The target is a secreted protein from Actinomycetes, or possibly one domain of it.

Target sequence: MTRLVNLAPVGRSGQPARGWTVDGHDDDPDAPIDCGDTSRADPSPAAVSGDIYYCSPSAAGADACWPTPQARRMLCLRDPYSATLAALTAQSLVARVSPPRNPVPLGLDLANGDRCRLRDGGAWGSPQNHPDYVGYYSCGPRDIVWAPQNSPTGGIDRTSRRWTVLVGDVTGPLATVPVTTADFVATAP

The site is mostly loops. It includes the stretch from Arg119 through Trp124 to Gln128, a short helix spanning Ser58 to Ala60, and a patch around Pro141 and Val170.

The starting design is a 67-residue minibinder: MTPFEQLLELLAEVSDEDIAEAMGYDADYLMQLKAQKQFGRPGGHSTKKEEKFAAYAIRKLRRFLAR

Computed backbone of the complex, before any changes:
């Protein structure tokens, strides 16, 4: 059975939860992230709580960002397998958002030992013998989770409690692999 | 050339070790893009998100190489 986890690295006050560190190293003052504005903003696709944002990346993986009390300062979770948040400058203050109705995980642990990160819309080509497939997750240096375009589940087969994905590199072959852990994002109490 | 096309050209000329050291968390994705050059992408591929990322990645990688 796939274990579901809600990572909650930032609290309601916008402060990092106990055990989380903040790293400003990747903040690029010439290229602030785009999290929307006060008229429109989008929720993180992985969110199960409100006010967790999808931001256009200055540093890839800005698709799970929490606001802070400092205006335009966001804390973003890039690596679901570390206890480190990236502090990044947003272009604007942002409207409030509700979580998506059908969230997809930010991270996956697979039974084959792969650890995967959501990169929906990544610039992968199609795998051999599946010209209609697109990538949804990056799993280390070679493996990608593949599925047909417009998967409402982020390329994950959730028809049973033991979730599976189709994984392989761009040369194939592809294999069906169980998901052992799926990580969503939430706000800490 | 678009920033994304420029990124692919740059990745072909940079060692995997330098990509891993310079790009940290983004290195695995960039390695996958580098590996795909032999297959190309059918049709055009250009989104605003990918072009913004490509410009960022080029800047970060060139800054590292110039040290």
């Amino acid at each position: 059975m796939t274990r579901l986890v809600n990572l909650a690295p930032v609290g309601r006050s916008g402060q990092p939860a106990r055990g989380w560190t903040v790293d400003g190293h990747d903040d690029d003052p010439d290229a602030p992230i785009d999290c929307g504005d006060t008229s429109r903003a989008d929720p993180s696709p992985a969110a199960v709580s409100g006010d967790i944002y999808y931001c256009s990346p200055s540093a890839a993986g800005a698709d799970a960002c929490w606001p802070t009390p400092q205006a335009r300062r966001m804390l973003c979770l890039r690596d679901p397998y570390s206890a480190t948040l990236a502090a990044l400058t947003a272009q604007s203050l942002v409207a409030r958002v509700s979580p998506p109705r059908n969230p997809v995980p930010l991270g996956l642990d697979l039974a084959n030992g792969d650890r995967c990160r959501l990169r929906d819309g990544g610039a992968w080509g199609s795998p051999q013998n599946h010209p209609d497939y697109v990538g949804y997750y990056s799993c280390g240096p070679r493996d990608i989770v593949w599925a047909p375009q417009n998967s409402p589940t982020g390329g994950i087969d959730r028809t049973s409690r033991r979730w599976t994905v189709l994984v392989g590199d761009v040369t194939g072959p592809l294999a069906t692999v169980p998901v052992t852990t799926a990580d969503f994002v939430a706000t800490a109490p | 050339m678009t920033p994304f096309e420029q990124l692919l050209e740059l990745l072909a000329e940079v060692s995997d070790e330098d990509i891993a050291e310079a790009m940290g968390y983004d290195a695995d994705y960039l390695m996958q893009l580098k590996a795909q050059k032999q297959f190309g992408r059918p049709g055009g591929h250009s989104t605003k998100k990918e072009e913004k990322f490509a410009a960022y990645a080029i800047r970060k990688l060139r800054r590292f190489l110039a040290r």

All structures and outcomes here are a model's predictions, unverified by experiment. Each design is compared with the baseline, the best design so far.

## Phe53Asp

Binder Phe53, in helix 4, rests against target Ala60. Suppose someone swapped in Phe53Asp. Would that be an upgrade for binding?

Prediction: Yes, a large upgrade, and this becomes the baseline. Asp53 forms a salt bridge with target Arg119 and hydrogen bonds to the backbone of Ser58 and Ala59. A carboxylate probably satisfies polar groups that a phenyl ring cannot. Binder Lys49 also pairs with target Asp120.

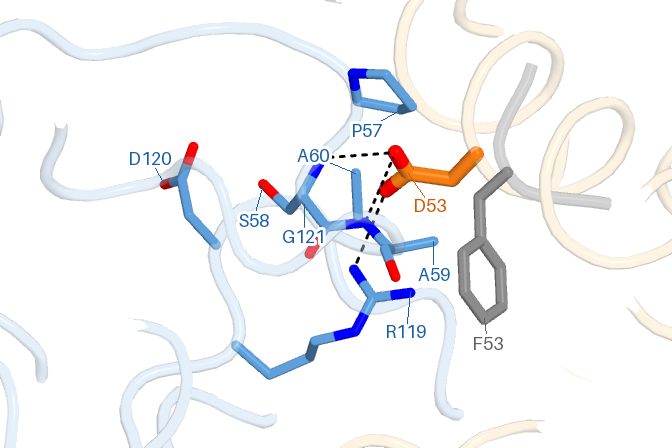
Phe53Asp near target Ser58, Ala59 and Arg119, with the old side chain gray, the new one orange and target residues blue. Only one of the repeated predictions is pictured each time, with dashes for its possible hydrogen bonds; the description keeps to bonds found in a majority of the models.

## Leu33Lys

Binder Leu33, in helix 3, only grazes target Ala123 and Trp124. Does Leu33Lys hurt binding?

Prediction: Yes, badly. The model finds no reliable placement for the binder. Such light contacts don't explain the loss, though a charge may be costly beside these nonpolar side chains.

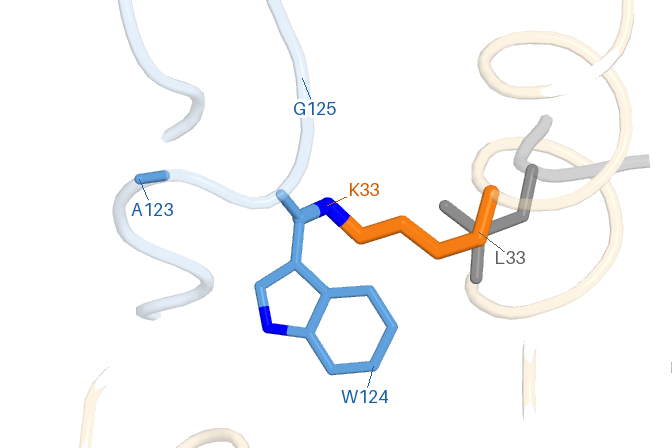
Leu33Lys beside target Ala123 and Trp124.

## Tyr29Phe

Binder Tyr29, in helix 3, lies against target Arg119, Gly122 and Trp124 and hydrogen bonds to the Ala123 backbone. After Tyr29Phe, does the binder bind more or less avidly?

Prediction: Less avidly, it seems. The ring still meets Arg119 and Trp124, but the hydrogen bond disappears with the hydroxyl, which likely helps anchor this loop.

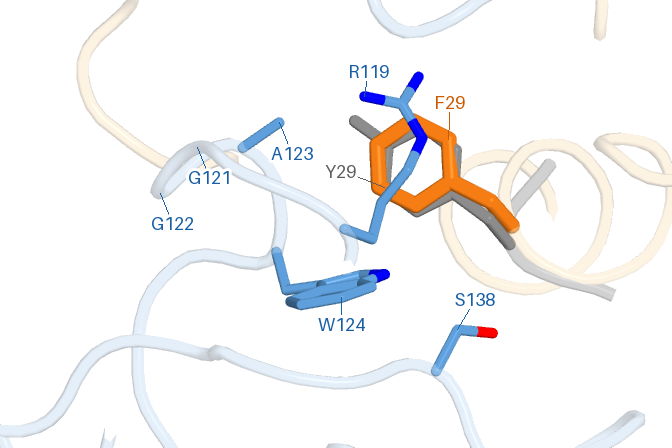
Tyr29Phe among target Arg119, Ala123 and Trp124.

## Gln32Glu

Binder Gln32, in helix 3, touches target Ile144 and hydrogen bonds to Trp124 and the Gly140 backbone. Is the interaction likely to be reinforced by Gln32Glu?

Prediction: No, likely severely undermined, with no trustworthy bound arrangement. Glutamate has nearly the same shape but cannot donate hydrogen bonds, and its charge is probably hard to bury here.

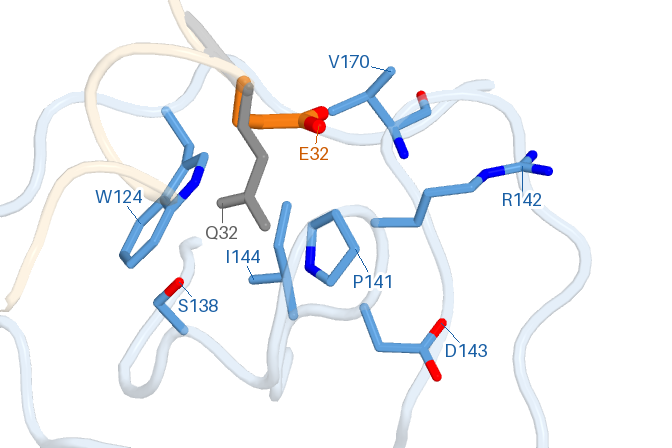
Gln32Glu laid onto the earlier design's pose, near target Trp124, Ser138 and Ile144.

## Asp26Gln, Phe39Lys and Tyr56Arg

In helix 3, binder Asp26 pairs with target Arg119, and binder Phe39 touches target Thr171. In helix 4, Tyr56 covers target Pro57, Ala59 and Ala60. If Asp26Gln, Phe39Lys and Tyr56Arg went in together, would the complex be more or less stable?

Prediction: Much less stable, and the model cannot dock the binder convincingly. Removing an acid and two aromatic rings plausibly costs both charge pairing and packing, but no single edit can be blamed.

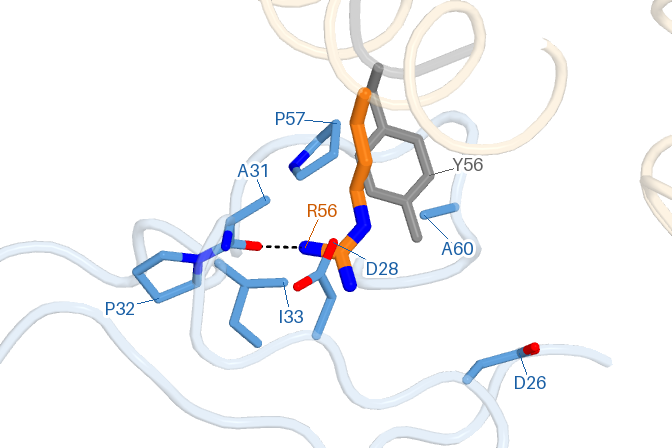
Tyr56Arg near target Asp26, Pro57 and Ala60.

## Gln36Ala

Binder Gln36, in helix 3, contacts target Trp124, Gly125 and Val170, with a hydrogen bond to the Gly125 backbone. Would swapping in Gln36Ala be an upgrade?

Prediction: Yes, an upgrade, and it joins the baseline. Ala36 gives up the hydrogen bond but still touches Trp124 and Val170, while binder Gln32 gains contact with target Arg142. A small nonpolar side chain may let the helix settle more comfortably.

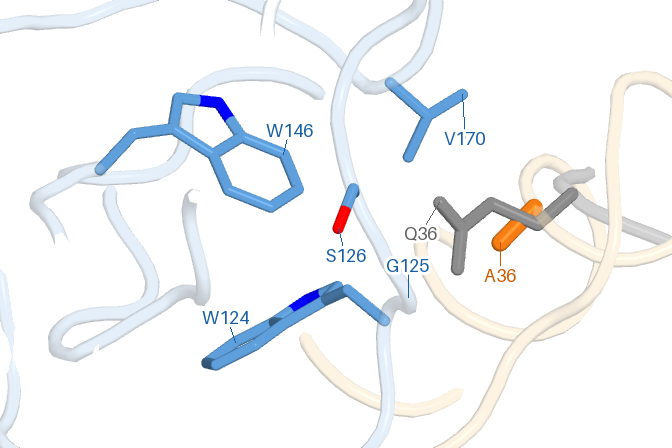
Gln36Ala near target Trp124, Gly125 and Val170.

## Ala35Phe

Binder Ala35, in helix 3, just brushes target Val170. Does Ala35Phe hurt binding?

Prediction: No, binding is essentially unchanged, and the baseline stays. The ring reaches target Arg142, Asp169, Val170 and Thr171, but extra contact with this largely polar patch apparently adds little.

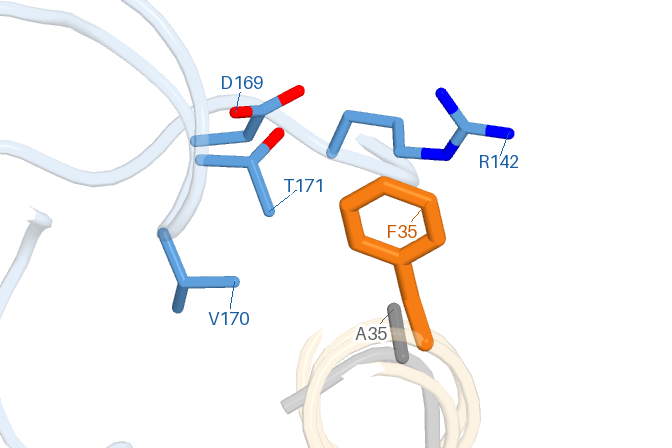
Ala35Phe beside target Arg142, Asp169, Val170 and Thr171.

## Gly43Pro

Binder Gly43, in a loop, makes backbone-to-backbone hydrogen bonds with target Ala123 and Gly125. After Gly43Pro, is binding more or less avid?

Prediction: Less avid, it seems. Pro43 only skims the target loop, and those bonds vanish. Proline lacks a backbone NH and restricts the chain's shape, either of which could spoil the pairing.

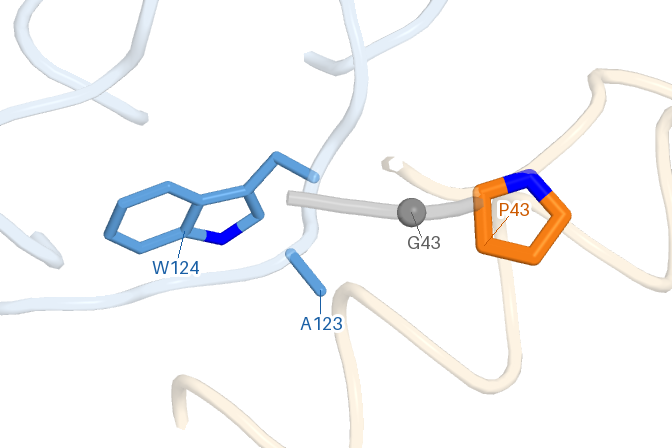
Gly43Pro near target Ala123 and Trp124, with the old binder laid onto the new pose.

## Tyr56Met

Binder Tyr56 sits against target Pro57, Ala59 and Ala60. Is the interaction likely to be reinforced by Tyr56Met?

Prediction: No, likely greatly undermined. Met56 misses Ala60, and binder Lys60 loses its salt bridge with target Asp26. A broad, rigid ring probably covers this patch better than a flexible chain.

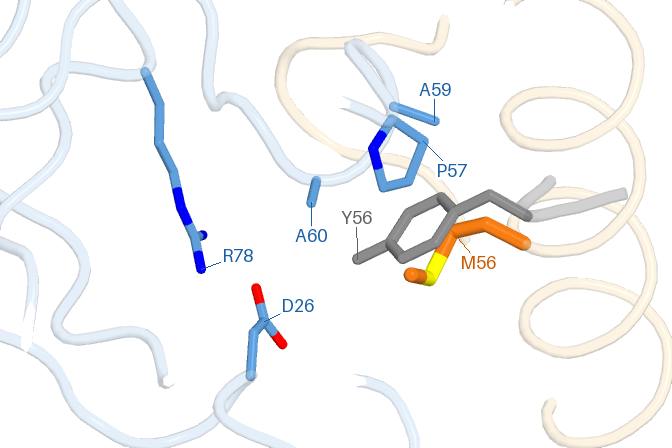
Tyr56Met near target Asp26, Pro57, Ala59 and Ala60.

## Phe39Val, Arg59Asp and Arg63Lys

Binder Phe39 touches target Thr171. In helix 4, binder Arg59 grazes target Asp28 and Ala31, while binder Arg63 forms a salt bridge with that same Asp28. With Phe39Val, Arg59Asp and Arg63Lys, would the complex be more or less stable?

Prediction: Less stable. Val39 still meets Thr171, but Asp59 makes no lasting contact and Lys63 loses the salt bridge. Less positive charge facing target Asp28 may be the cause, though the edits are not separated.

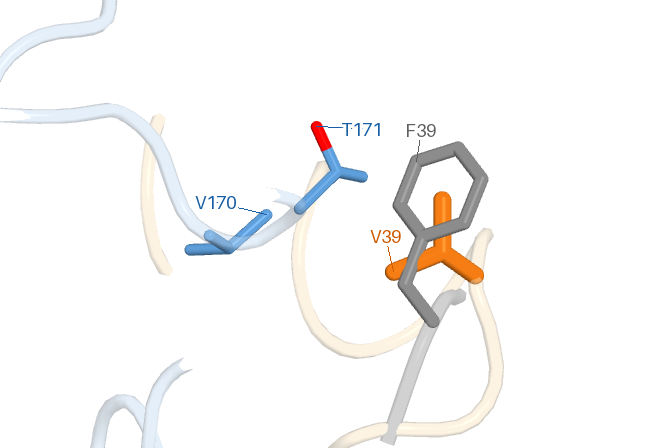
Phe39Val beside target Val170 and Thr171.

## Lys52Arg

Binder Lys52, in helix 4, forms a salt bridge with target Asp34 and a hydrogen bond to Ser56. Suppose someone swapped in Lys52Arg. Would that be an upgrade?

Prediction: No, a steep downgrade. Arg52 keeps the Ser56 bond but loses Asp34. The charge is unchanged, so the bulkier, flatter tip may simply fit poorly.

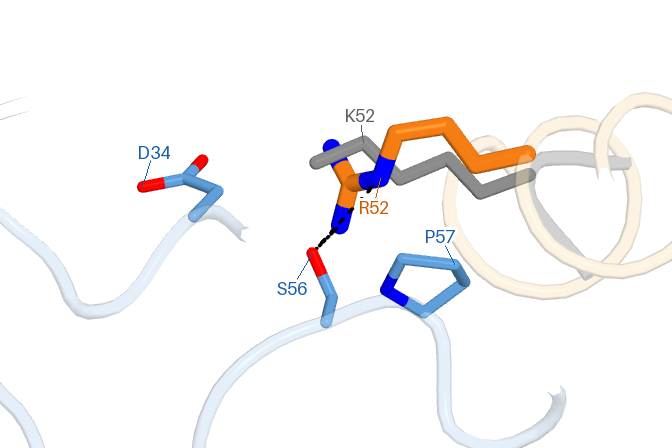
Lys52Arg near target Asp34 and Ser56.

## Tyr29Trp

Binder Tyr29 nestles against target Arg119, Gly122 and Trp124, bonding to the Ala123 backbone. Does Tyr29Trp hurt binding?

Prediction: Yes, considerably. Trp29 adds contact with target Ala59 and hydrogen bonds to the Gly122 backbone instead. Both phenylalanine and tryptophan lose the Ala123 bond, suggesting that this spot suits tyrosine's size and hydroxyl position.

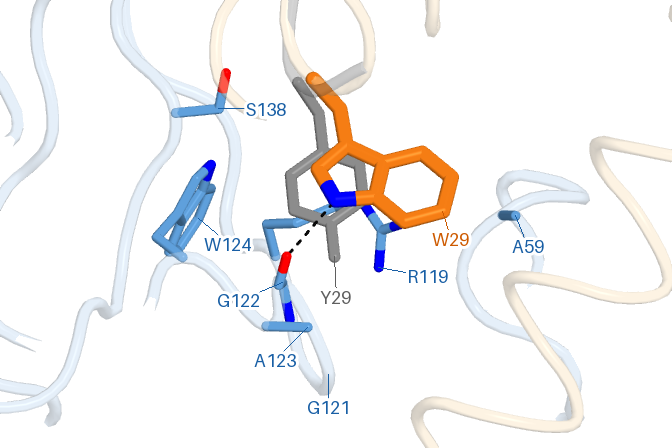
Tyr29Trp among target Ala59, Arg119, Gly122, Ala123 and Trp124.

## Tyr25Pro, Asp26Glu and Ala35Phe

In helix 3, binder Tyr25 hydrogen bonds to the backbone of target Ala59 and Ala60 and touches Gly61 and Arg78. Binder Asp26 pairs with target Arg119, and binder Ala35 brushes target Val170. After Tyr25Pro, Asp26Glu and Ala35Phe, is binding more or less avid?

Prediction: More avid, it seems, and all three enter the baseline. Pro25 meets target Arg78, Asp79 and Arg117. Glu26 keeps the salt bridge and reaches target Ala59, while Phe35 again covers the Val170 patch. Binder Asp28 also gains a salt bridge with target Arg117.

Since Ala35Phe alone makes little difference, the gain probably involves the other edits, perhaps by reseating the start of the helix. Their shares are unknown.

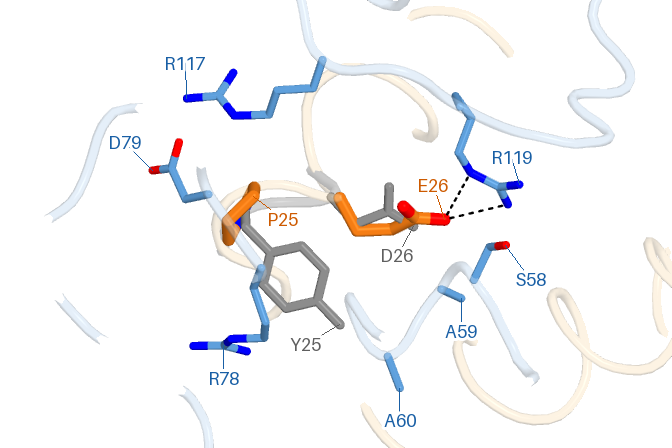
Tyr25Pro and Asp26Glu near target Ala59, Arg78, Arg117 and Arg119.

## Leu30Phe

Binder Leu30, in helix 3, has no consistent contact with the target. Is the interaction likely to be reinforced by Leu30Phe?

Prediction: No, likely undermined. Phe30 reaches target Ala59, but binder Pro25 loses touch with target Arg117, and binder Lys49 loses its hydrogen bond to target Ser58. The added bulk may nudge its neighbors out of place.

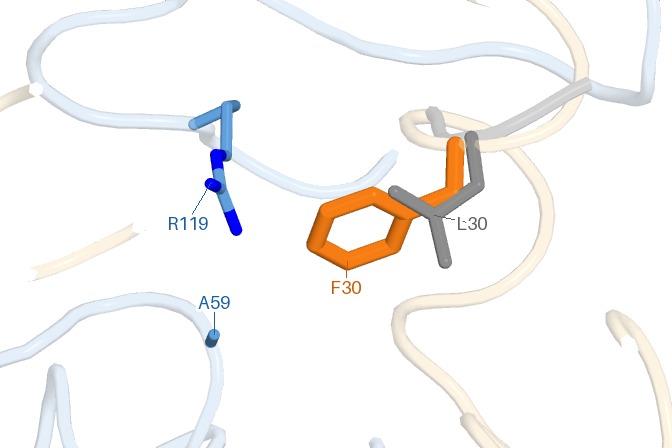
Leu30Phe near target Ala59 and Arg119.

## Phe4Tyr, Glu50Asp and Phe64His

Binder Phe4, in helix 1, and Glu50, in helix 4, both touch target Ala123. Binder Phe64, also in helix 4, makes no steady contact. If Phe4Tyr, Glu50Asp and Phe64His went in, would the complex be more or less stable?

Prediction: Less stable. Tyr4 adds a hydrogen bond to the Ala123 backbone, but the shorter Asp50 hardly reaches the target, and His64 stays clear of it. Looser packing or a disturbed binder fold could be responsible.

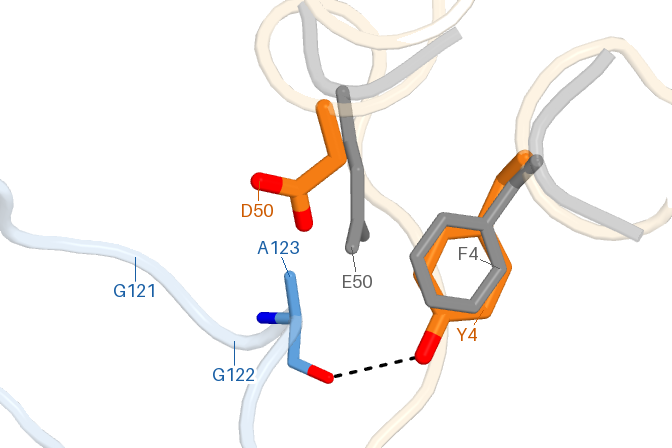
Glu50Asp and Phe4Tyr near target Gly121, Gly122 and Ala123.

## What this target wants

The best design carries Tyr25Pro, Asp26Glu, Ala35Phe, Gln36Ala and Phe53Asp, and is predicted to bind far better than the start.

Final sequence: MTPFEQLLELLAEVSDEDIAEAMGPEADYLMQLKFAKQFGRPGGHSTKKEEKDAAYAIRKLRRFLAR

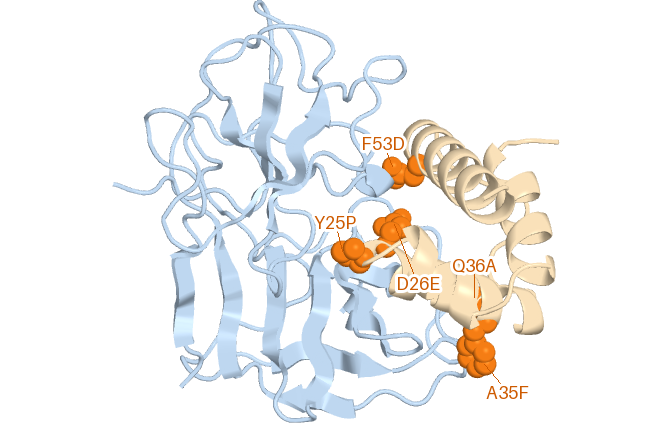
The final complex, with the target pale blue, the binder pale orange and side chains that differ from the start as orange spheres.

The predictions favor an interface carried by binder helices 3 and 4. Acids at binder positions 53 and 26 pair with target Arg119, and binder Asp28 pairs with target Arg117. Around target Trp124, the model prefers tyrosine at 29, a neutral amide at 32, a small side chain at 36 and glycine at 43. Along helix 4, it favors lysine at 52, an aromatic ring at 56 and, more tentatively, arginines facing target Asp28. Pro25 is supported only as part of a combination, and Phe35 looks optional.

The predictions argue against charge at binder positions 32 and 33, and against extra bulk at 29 and 30. They also caution against trusting conservative swaps or added contacts, since a similar side chain can miss a key bond and a larger one can touch more while fitting worse.